# Variants of a minibinder against BolA

The target was the DNA-binding transcriptional regulator BolA from Pseudomonadota.

Target sequence: MNAQLTPDQMRAVLQQAFAPTLLEIIDDEKQHASHAHHGAGHFRLMIRSPAFQGKTRIQMHRMIYAALEPYLGNGIHALSIDAKGSSDA

Starting binder: NRKARELVRLLRRAIRMARRHPGRRARRIVRLLRRLKRLVRAQGEATAGEADGEIEVTPEMQSIIDQLYELMEYIEDDDLFQAMFFILELL

Predicted complex (target, then binder):
């Protein structure tokens, strides 16, 4: 079936794909112990990368989803992405 | 149908988020999301006796999806944008 996605696996994939200058991943499932809104597998992602320079918001989201595609479809019920280009050009 | 139920839950939440915004664009997004929710729910009920619970994207659903993607370019509320993006990519 689909591989389970963990913050460590997500970090490895995104680091390899985009060489980000900033990468933070939060598993909201642990932060929402008092209610399971959005279900299990709610992740928040902050990423800054030279790969995103000149990209629109939709383009950046598609790039990130494509990189994470092998892990999506099992256990992920929400993905919140804060992506921007880096001025590390 | 498990996927249909998950999608309906996600759609319900996105509708609630979109309703918080005034204006013609927000009302159109709400209308499109409600139509999509109804179609997904109806398909989930029709396939309740079938295995796996896949959702087949019909021509009507595809038209709604296309219109939603066009409207997403103008969404300033990032939380709404991301909720909608996830739903449309999950389909």
């Amino acid at each position: 079936m689909n591989a389970q996605l963990t913050p460590d696996q997500m970090r490895a994939v995104l680091q390899q794909a985009f060489a980000p200058t900033l990468l933070e991943i939060i598993d909201d499932e642990k932060q929402h112990a008092s209610h399971a809104h959005h279900g299990a597998g709610h992740f928040r992602l902050m990423i800054r990368s030279p790969a995103f320079q000149g990209k629109t918001r939709i383009q950046m989201h598609r790039m990130i989803y494509a990189a994470l595609e092998p892990y999506l479809g099992n256990g992920i019920h929400a993905l919140s992405i804060d992506a921007k280009g880096s001025s590390d050009a | 149908n498990r996927k249909a139920r998950e999608l309906v839950r996600l759609l319900r939440r996105a509708i609630r988020m979109a309703r918080r915004h005034p204006g013609r664009r927000a009302r159109r997004i709400v209308r499109l999301l409600r139509r999509l929710k109804r179609l997904v729910r109806a398909q989930g009920e029709a396939t309740a006796g079938e295995a796996d619970g896949e959702i087949e994207v019909t021509p009507e659903m595809q038209s709604i999806i296309d219109q939603l993607y066009e409207l997403m370019e103008y969404i300033e509320d990032d939380d709404l944008f991301q909720a909608m993006f996830f739903i449309l990519e999950l389909l």

All structures and binding outcomes here were predicted by modelling rather than measured.

## 1. F85M

Binder Phe85, on helix 4, lay against the target's helical residues His61, Arg62 and Tyr65. The methionine mutant scored above the starting design and became the parent. Met85 kept His61 and Tyr65, while binder Glu89 and Leu90 picked up target Arg62 and Leu72, respectively. A slimmer, flexible side chain may have let the helix settle better.

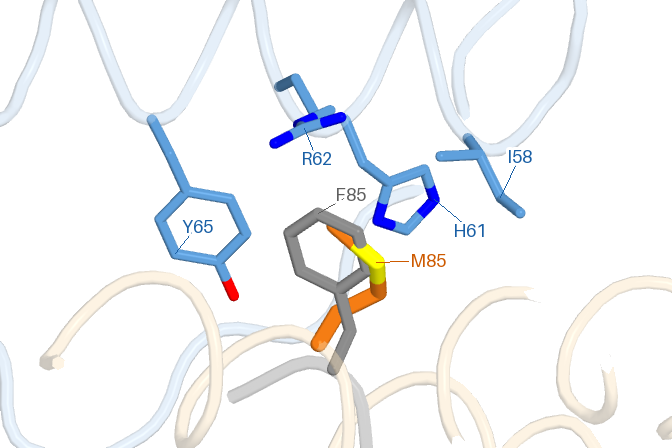
F85M, with the old side chain gray, the new one orange, and target Ile58, His61, Arg62 and Tyr65 blue. Each close-up shows one of several predicted models, with close polar atoms joined by dashes; the discussion ignores those that don't recur across predictions.

## 2. E89N+L90F

Binder Glu89 touched target Tyr65 and formed a salt bridge with Arg62, while binder Leu90 met target Leu72. Together the edits gave a large predicted gain and were carried forward. Asn89 retained only Tyr65, Phe90 covered the target loop at Leu72 and Gly73, and binder Phe86 reached target Ala78 and Leu79, although Met85 lost Tyr65. Broader packing plausibly outweighed the lost salt bridge, but neither edit could be credited alone.

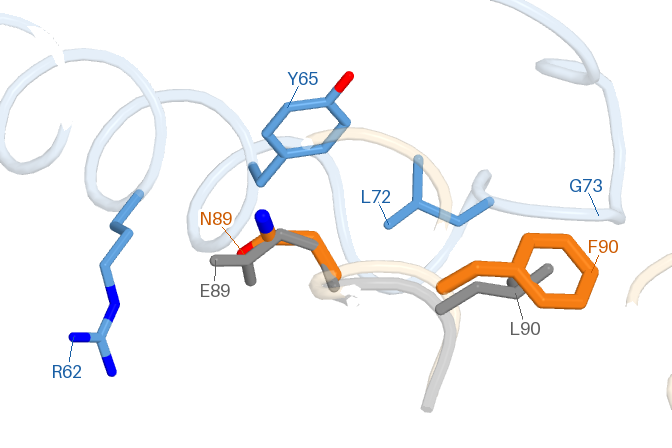
E89N+L90F beside target Arg62, Tyr65, Leu72 and Gly73.

## 3. F90Y

The binder's Phe90 rested on target Leu72 and Gly73. Tyrosine was favored by the calculation, and this mutant became the parent. Its ring kept the same partners, so the contacts did not explain the gain; perhaps a hydroxyl suited a partly exposed spot beside the loop.

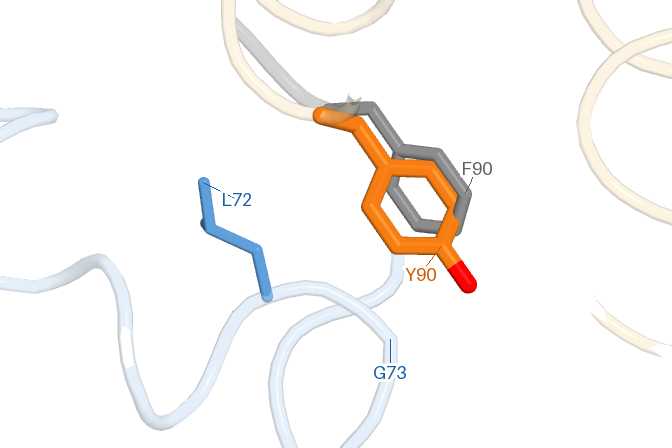
F90Y against target Leu72 and Gly73.

## 4. N89F

Binder Asn89 leaned on target Tyr65. With phenylalanine there, the mutant scored far below the parent. The ring touched target Ala66, Glu69 and Leu72 as well as Tyr65, but wider contact did not mean a better fit. It may have crowded the helix or kept water from Glu69's charge.

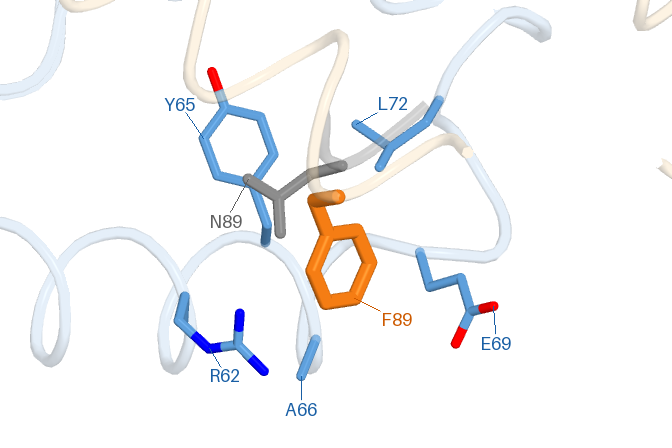
N89F with target Arg62, Tyr65, Ala66, Glu69 and Leu72.

## 5. Q82N

Binder Gln82 lay along the target strand at Ser80 and Ile81, hydrogen-bonding to the Ile81 backbone. Shortening it to asparagine left predicted binding about the same, and the parent stayed. Asn82 gave up packing against Ile81 but kept Ser80 and the hydrogen bond, suggesting that the amide mattered more than the length.

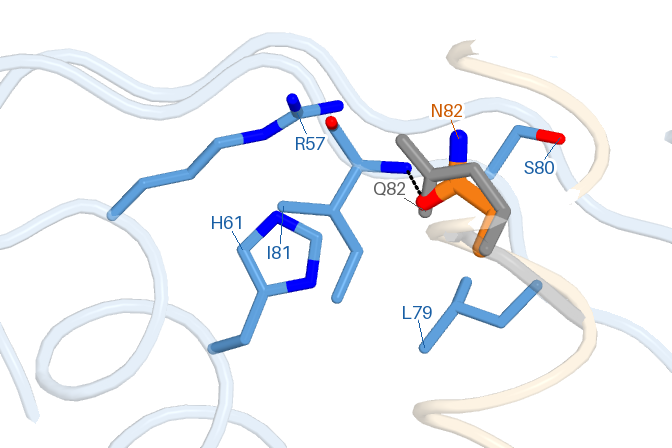
Q82N near target Leu79, Ser80 and Ile81.

## 6. E6S+M85H

Glu6, on binder helix 1, hydrogen-bonded to target His77, and binder Met85 sat against target His61. This pair of edits was expected to reduce affinity sharply. The mutant could not be placed reliably on BolA. Removing the hydrogen bond or putting a polar ring at a packing position could each have been responsible.

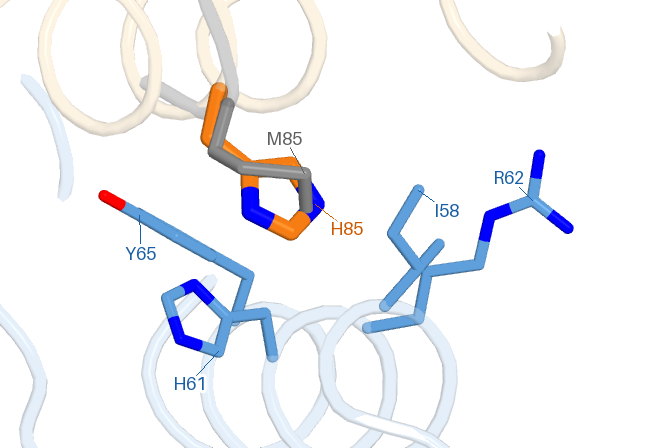
M85H with target Ile58, His61, Arg62 and Tyr65.

## 7. M85F

This edit returned binder Met85, which contacted target His61, to phenylalanine. The predicted loss was large. Phe85 again reached target Arg62 and Tyr65, but binder Tyr69, Phe86 and Tyr90 lost target Arg62, Ala78 and Leu72, respectively. The rigid ring seemed to make its contacts at the expense of the surrounding interface.

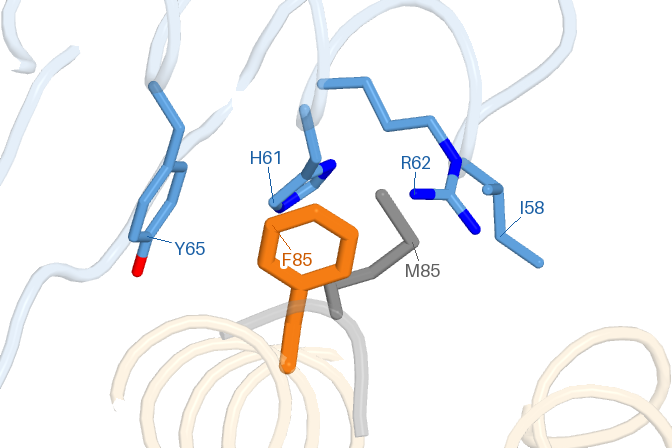
M85F facing target Ile58, His61, Arg62 and Tyr65.

## 8. F86Q

Binder Phe86 nestled among target Tyr65, Ile76, His77 and Ala78. Glutamine was strongly disfavored by the calculation. No dependable bound arrangement emerged, probably because a polar amide could not replace a ring bridging the target's helix, loop and strand.

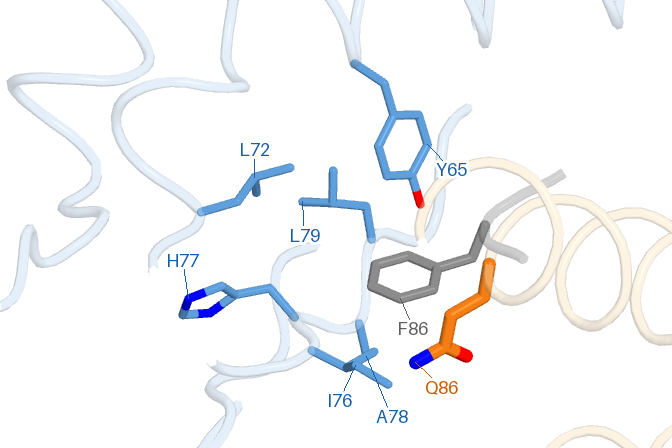
F86Q among target Tyr65, Ile76, His77 and Ala78.

## 9. F86S

Serine next replaced binder Phe86 in its niche between target Tyr65 and the stretch from Ile76 to Ala78. The mutant fell far below the parent in the calculation. Its position on the target was uncertain, but a small hydroxyl side chain would presumably leave that largely nonpolar niche unfilled.

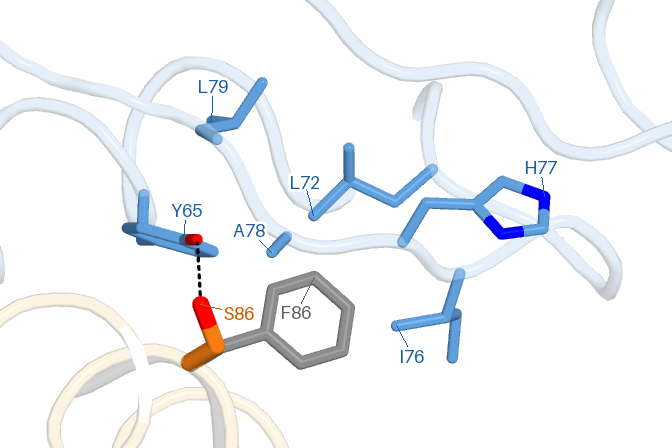
F86S with target Tyr65, Ile76, His77 and Ala78.

## 10. Q82N+Y90L

Binder Gln82 held the target strand at Ser80 and Ile81, and binder Tyr90 covered target Leu72 and Gly73. The combination was predicted to diminish binding. Asn82 preserved the backbone hydrogen bond, whereas Leu90 reached only Leu72. Since Q82N alone had been neutral, losing the aromatic ring was the likelier cause.

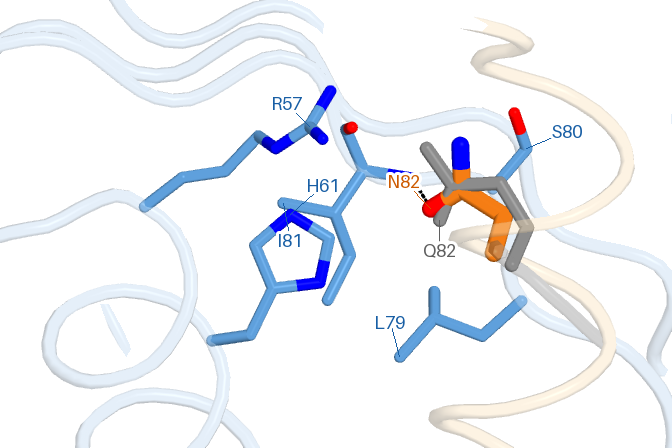
Q82N alongside target Leu79, Ser80 and Ile81.

## 11. M85L

Leucine took the place of binder Met85, opposite target His61. A large predicted loss followed. Leu85 touched target His61 and Tyr65, and new hydrogen bonds appeared elsewhere, so the contacts offered no clear explanation. Taken with phenylalanine, the result suggested that this site preferred an unbranched, flexible chain.

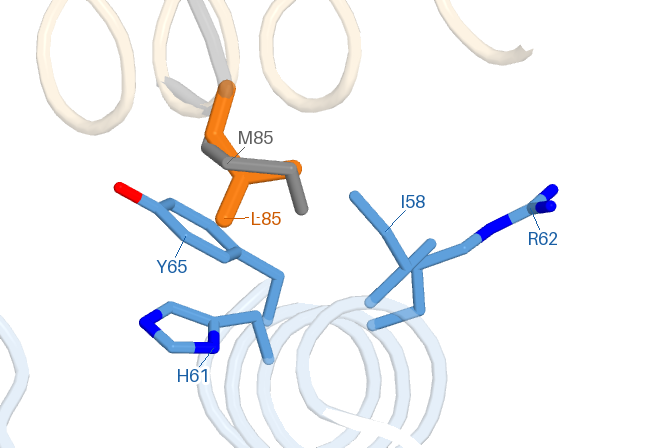
M85L beside target Ile58, His61, Arg62 and Tyr65.

## 12. Y69A

From binder helix 3, Tyr69 lay across target Ile58 and Arg62. The alanine mutant scored below the parent. Ala69 only grazed Arg62, and binder Tyr90 slipped off target Leu72. The ring had probably provided useful support alongside helix 4.

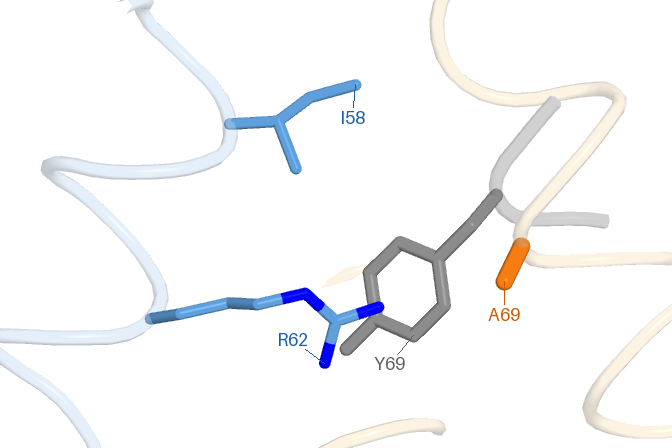
Y69A opposite target Ile58 and Arg62.

## 13. F81Q

Binder Phe81 pressed against target Arg57, Ile58 and His61. Glutamine was expected to reduce affinity greatly. Modelling gave no trustworthy complex, consistent with the ring acting as a hydrophobic anchor on the target helix.

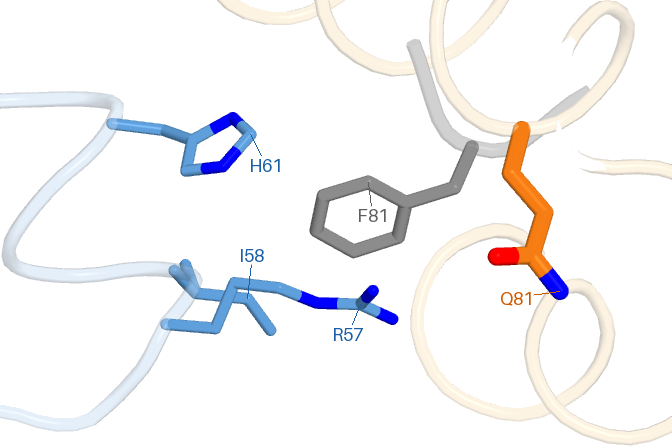
F81Q with target Arg57, Ile58 and His61.

## 14. R2Y

Arg2, on binder helix 1, merely brushed target Gly73 and Asn74. The tyrosine mutant scored about level with the parent and was not kept. Tyr2 found no stable partner, as might be expected at the rim of the interface.

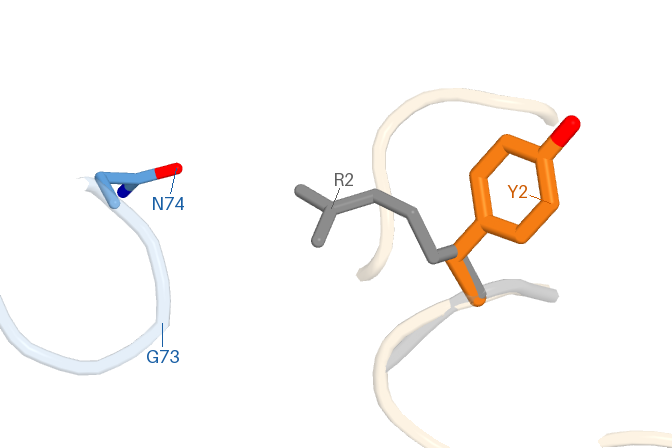
R2Y near target Gly73 and Asn74.

## 15. M72R

Met72, on binder helix 3, made only glancing contact with target Ile58. The calculation heavily disfavored arginine. No reliable binding mode was found, and so light a contact hardly explained the loss. A long, positive side chain may have been repelled near target Arg57 and Arg62, or disturbed the binder's own packing.

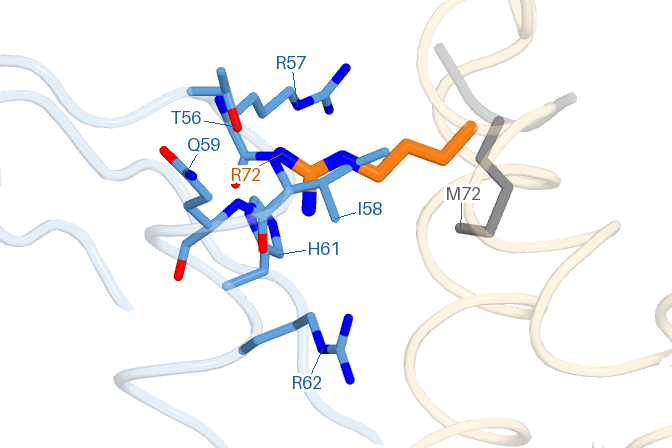
M72R laid onto the parent's pose, near target Arg57, Ile58, His61 and Arg62.

## 16. E73D+N89E

Binder Glu73 skimmed target Ile58, and binder Asn89 contacted target Tyr65. Together the edits produced a predicted loss. Asp73 remained marginal, while Glu89 kept Tyr65 and restored the salt bridge to target Arg62. That pairing may not have repaid the cost of partly burying a charge, though the edits' effects were not separated.

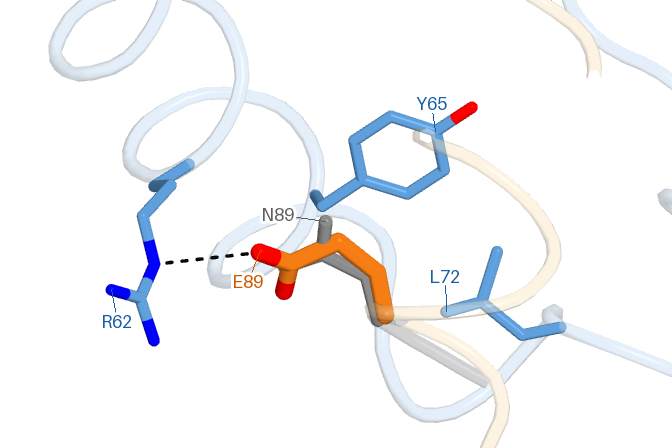
N89E beside target Arg62, Tyr65 and Leu72.

## 17. R2S

Binder Arg2, at the fringe of target Gly73 and Asn74, was trimmed to serine. Predicted affinity was essentially unchanged, and the parent was retained. Like tyrosine, serine made no persistent target contact, suggesting that this position contributed little.

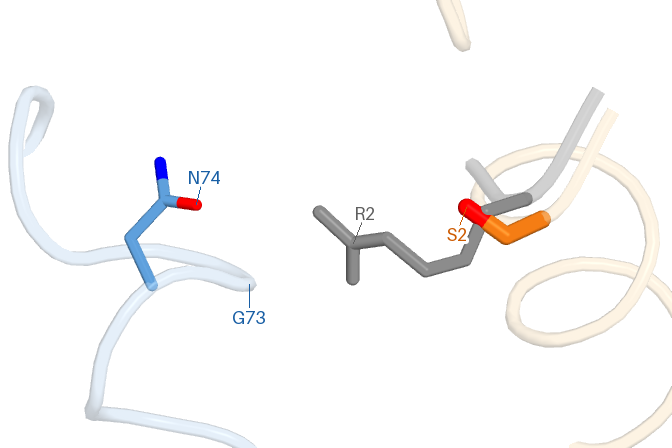
R2S near target Gly73 and Asn74.

## 18. F86G

Glycine removed the binder's Phe86 ring from among target Tyr65, Ile76, His77 and Ala78. This was predicted to diminish binding severely. As with glutamine and serine, no convincing placement emerged. The missing ring was the likely common cause, and glycine may also have loosened the helix.

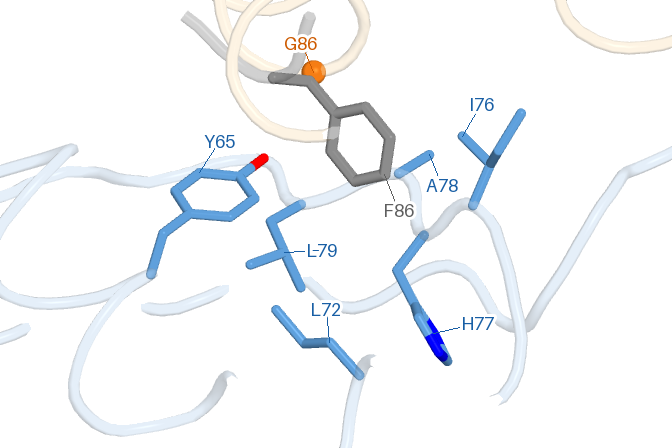
F86G among target Tyr65, Ile76, His77 and Ala78.

## 19. Q82L

Binder Gln82 contacted target Ser80 and Ile81 and hydrogen-bonded to the latter's backbone. The leucine mutant scored far below the parent. Leu82 kept only Ser80, and binder Phe86 and Tyr90 lost target Ala78 and Leu72, respectively. Because asparagine had been tolerated, the missing hydrogen bond was the most plausible explanation.

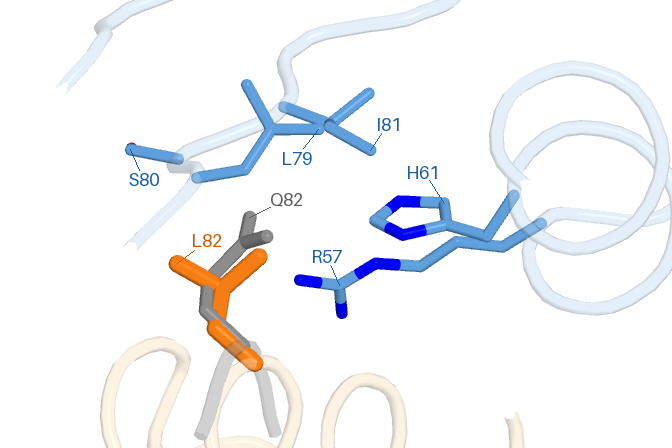
Q82L against target Leu79, Ser80 and Ile81.

## The best design and what BolA wants

The best design was mutant 3, which carried F85M+E89N+L90Y relative to the start. It scored far above the starting binder, and its interface was predicted with confidence.

Final sequence: NRKARELVRLLRRAIRMARRHPGRRARRIVRLLRRLKRLVRAQGEATAGEADGEIEVTPEMQSIIDQLYELMEYIEDDDLFQAMMFILNYL

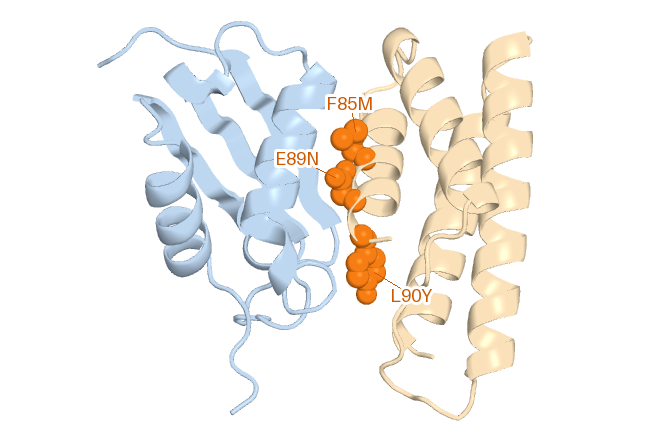
The final complex, with the target pale blue, the binder pale orange and the side chains that differ from the start as orange spheres.

The predictions favored an interface carried by binder helix 4. They called for Phe81 against target Arg57, Ile58 and His61, Phe86 between target Tyr65 and Ile76 to Ala78, and an amide at binder position 82 to hydrogen-bond with the target's Ile81 backbone. Flexible methionine was preferred at binder position 85, compact, neutral asparagine at 89, and an aromatic, preferably tyrosine, at 90 over target Leu72 and Gly73.

Binder Tyr69 added support against target Ile58 and Arg62. The best design also had a salt bridge from binder Asp78 to target Arg57 and a hydrogen bond from binder Glu6 to target His77, though neither was tested alone. Binder position 2 tolerated change.

On the binder, the calculations argued against glutamine at 81, small or polar replacements at 86, leucine at 82, phenylalanine or leucine at 85, phenylalanine at 89, alanine at 69 and arginine at 72. They favored side chains that fitted alongside their neighbours, which were not always those that touched the most of BolA.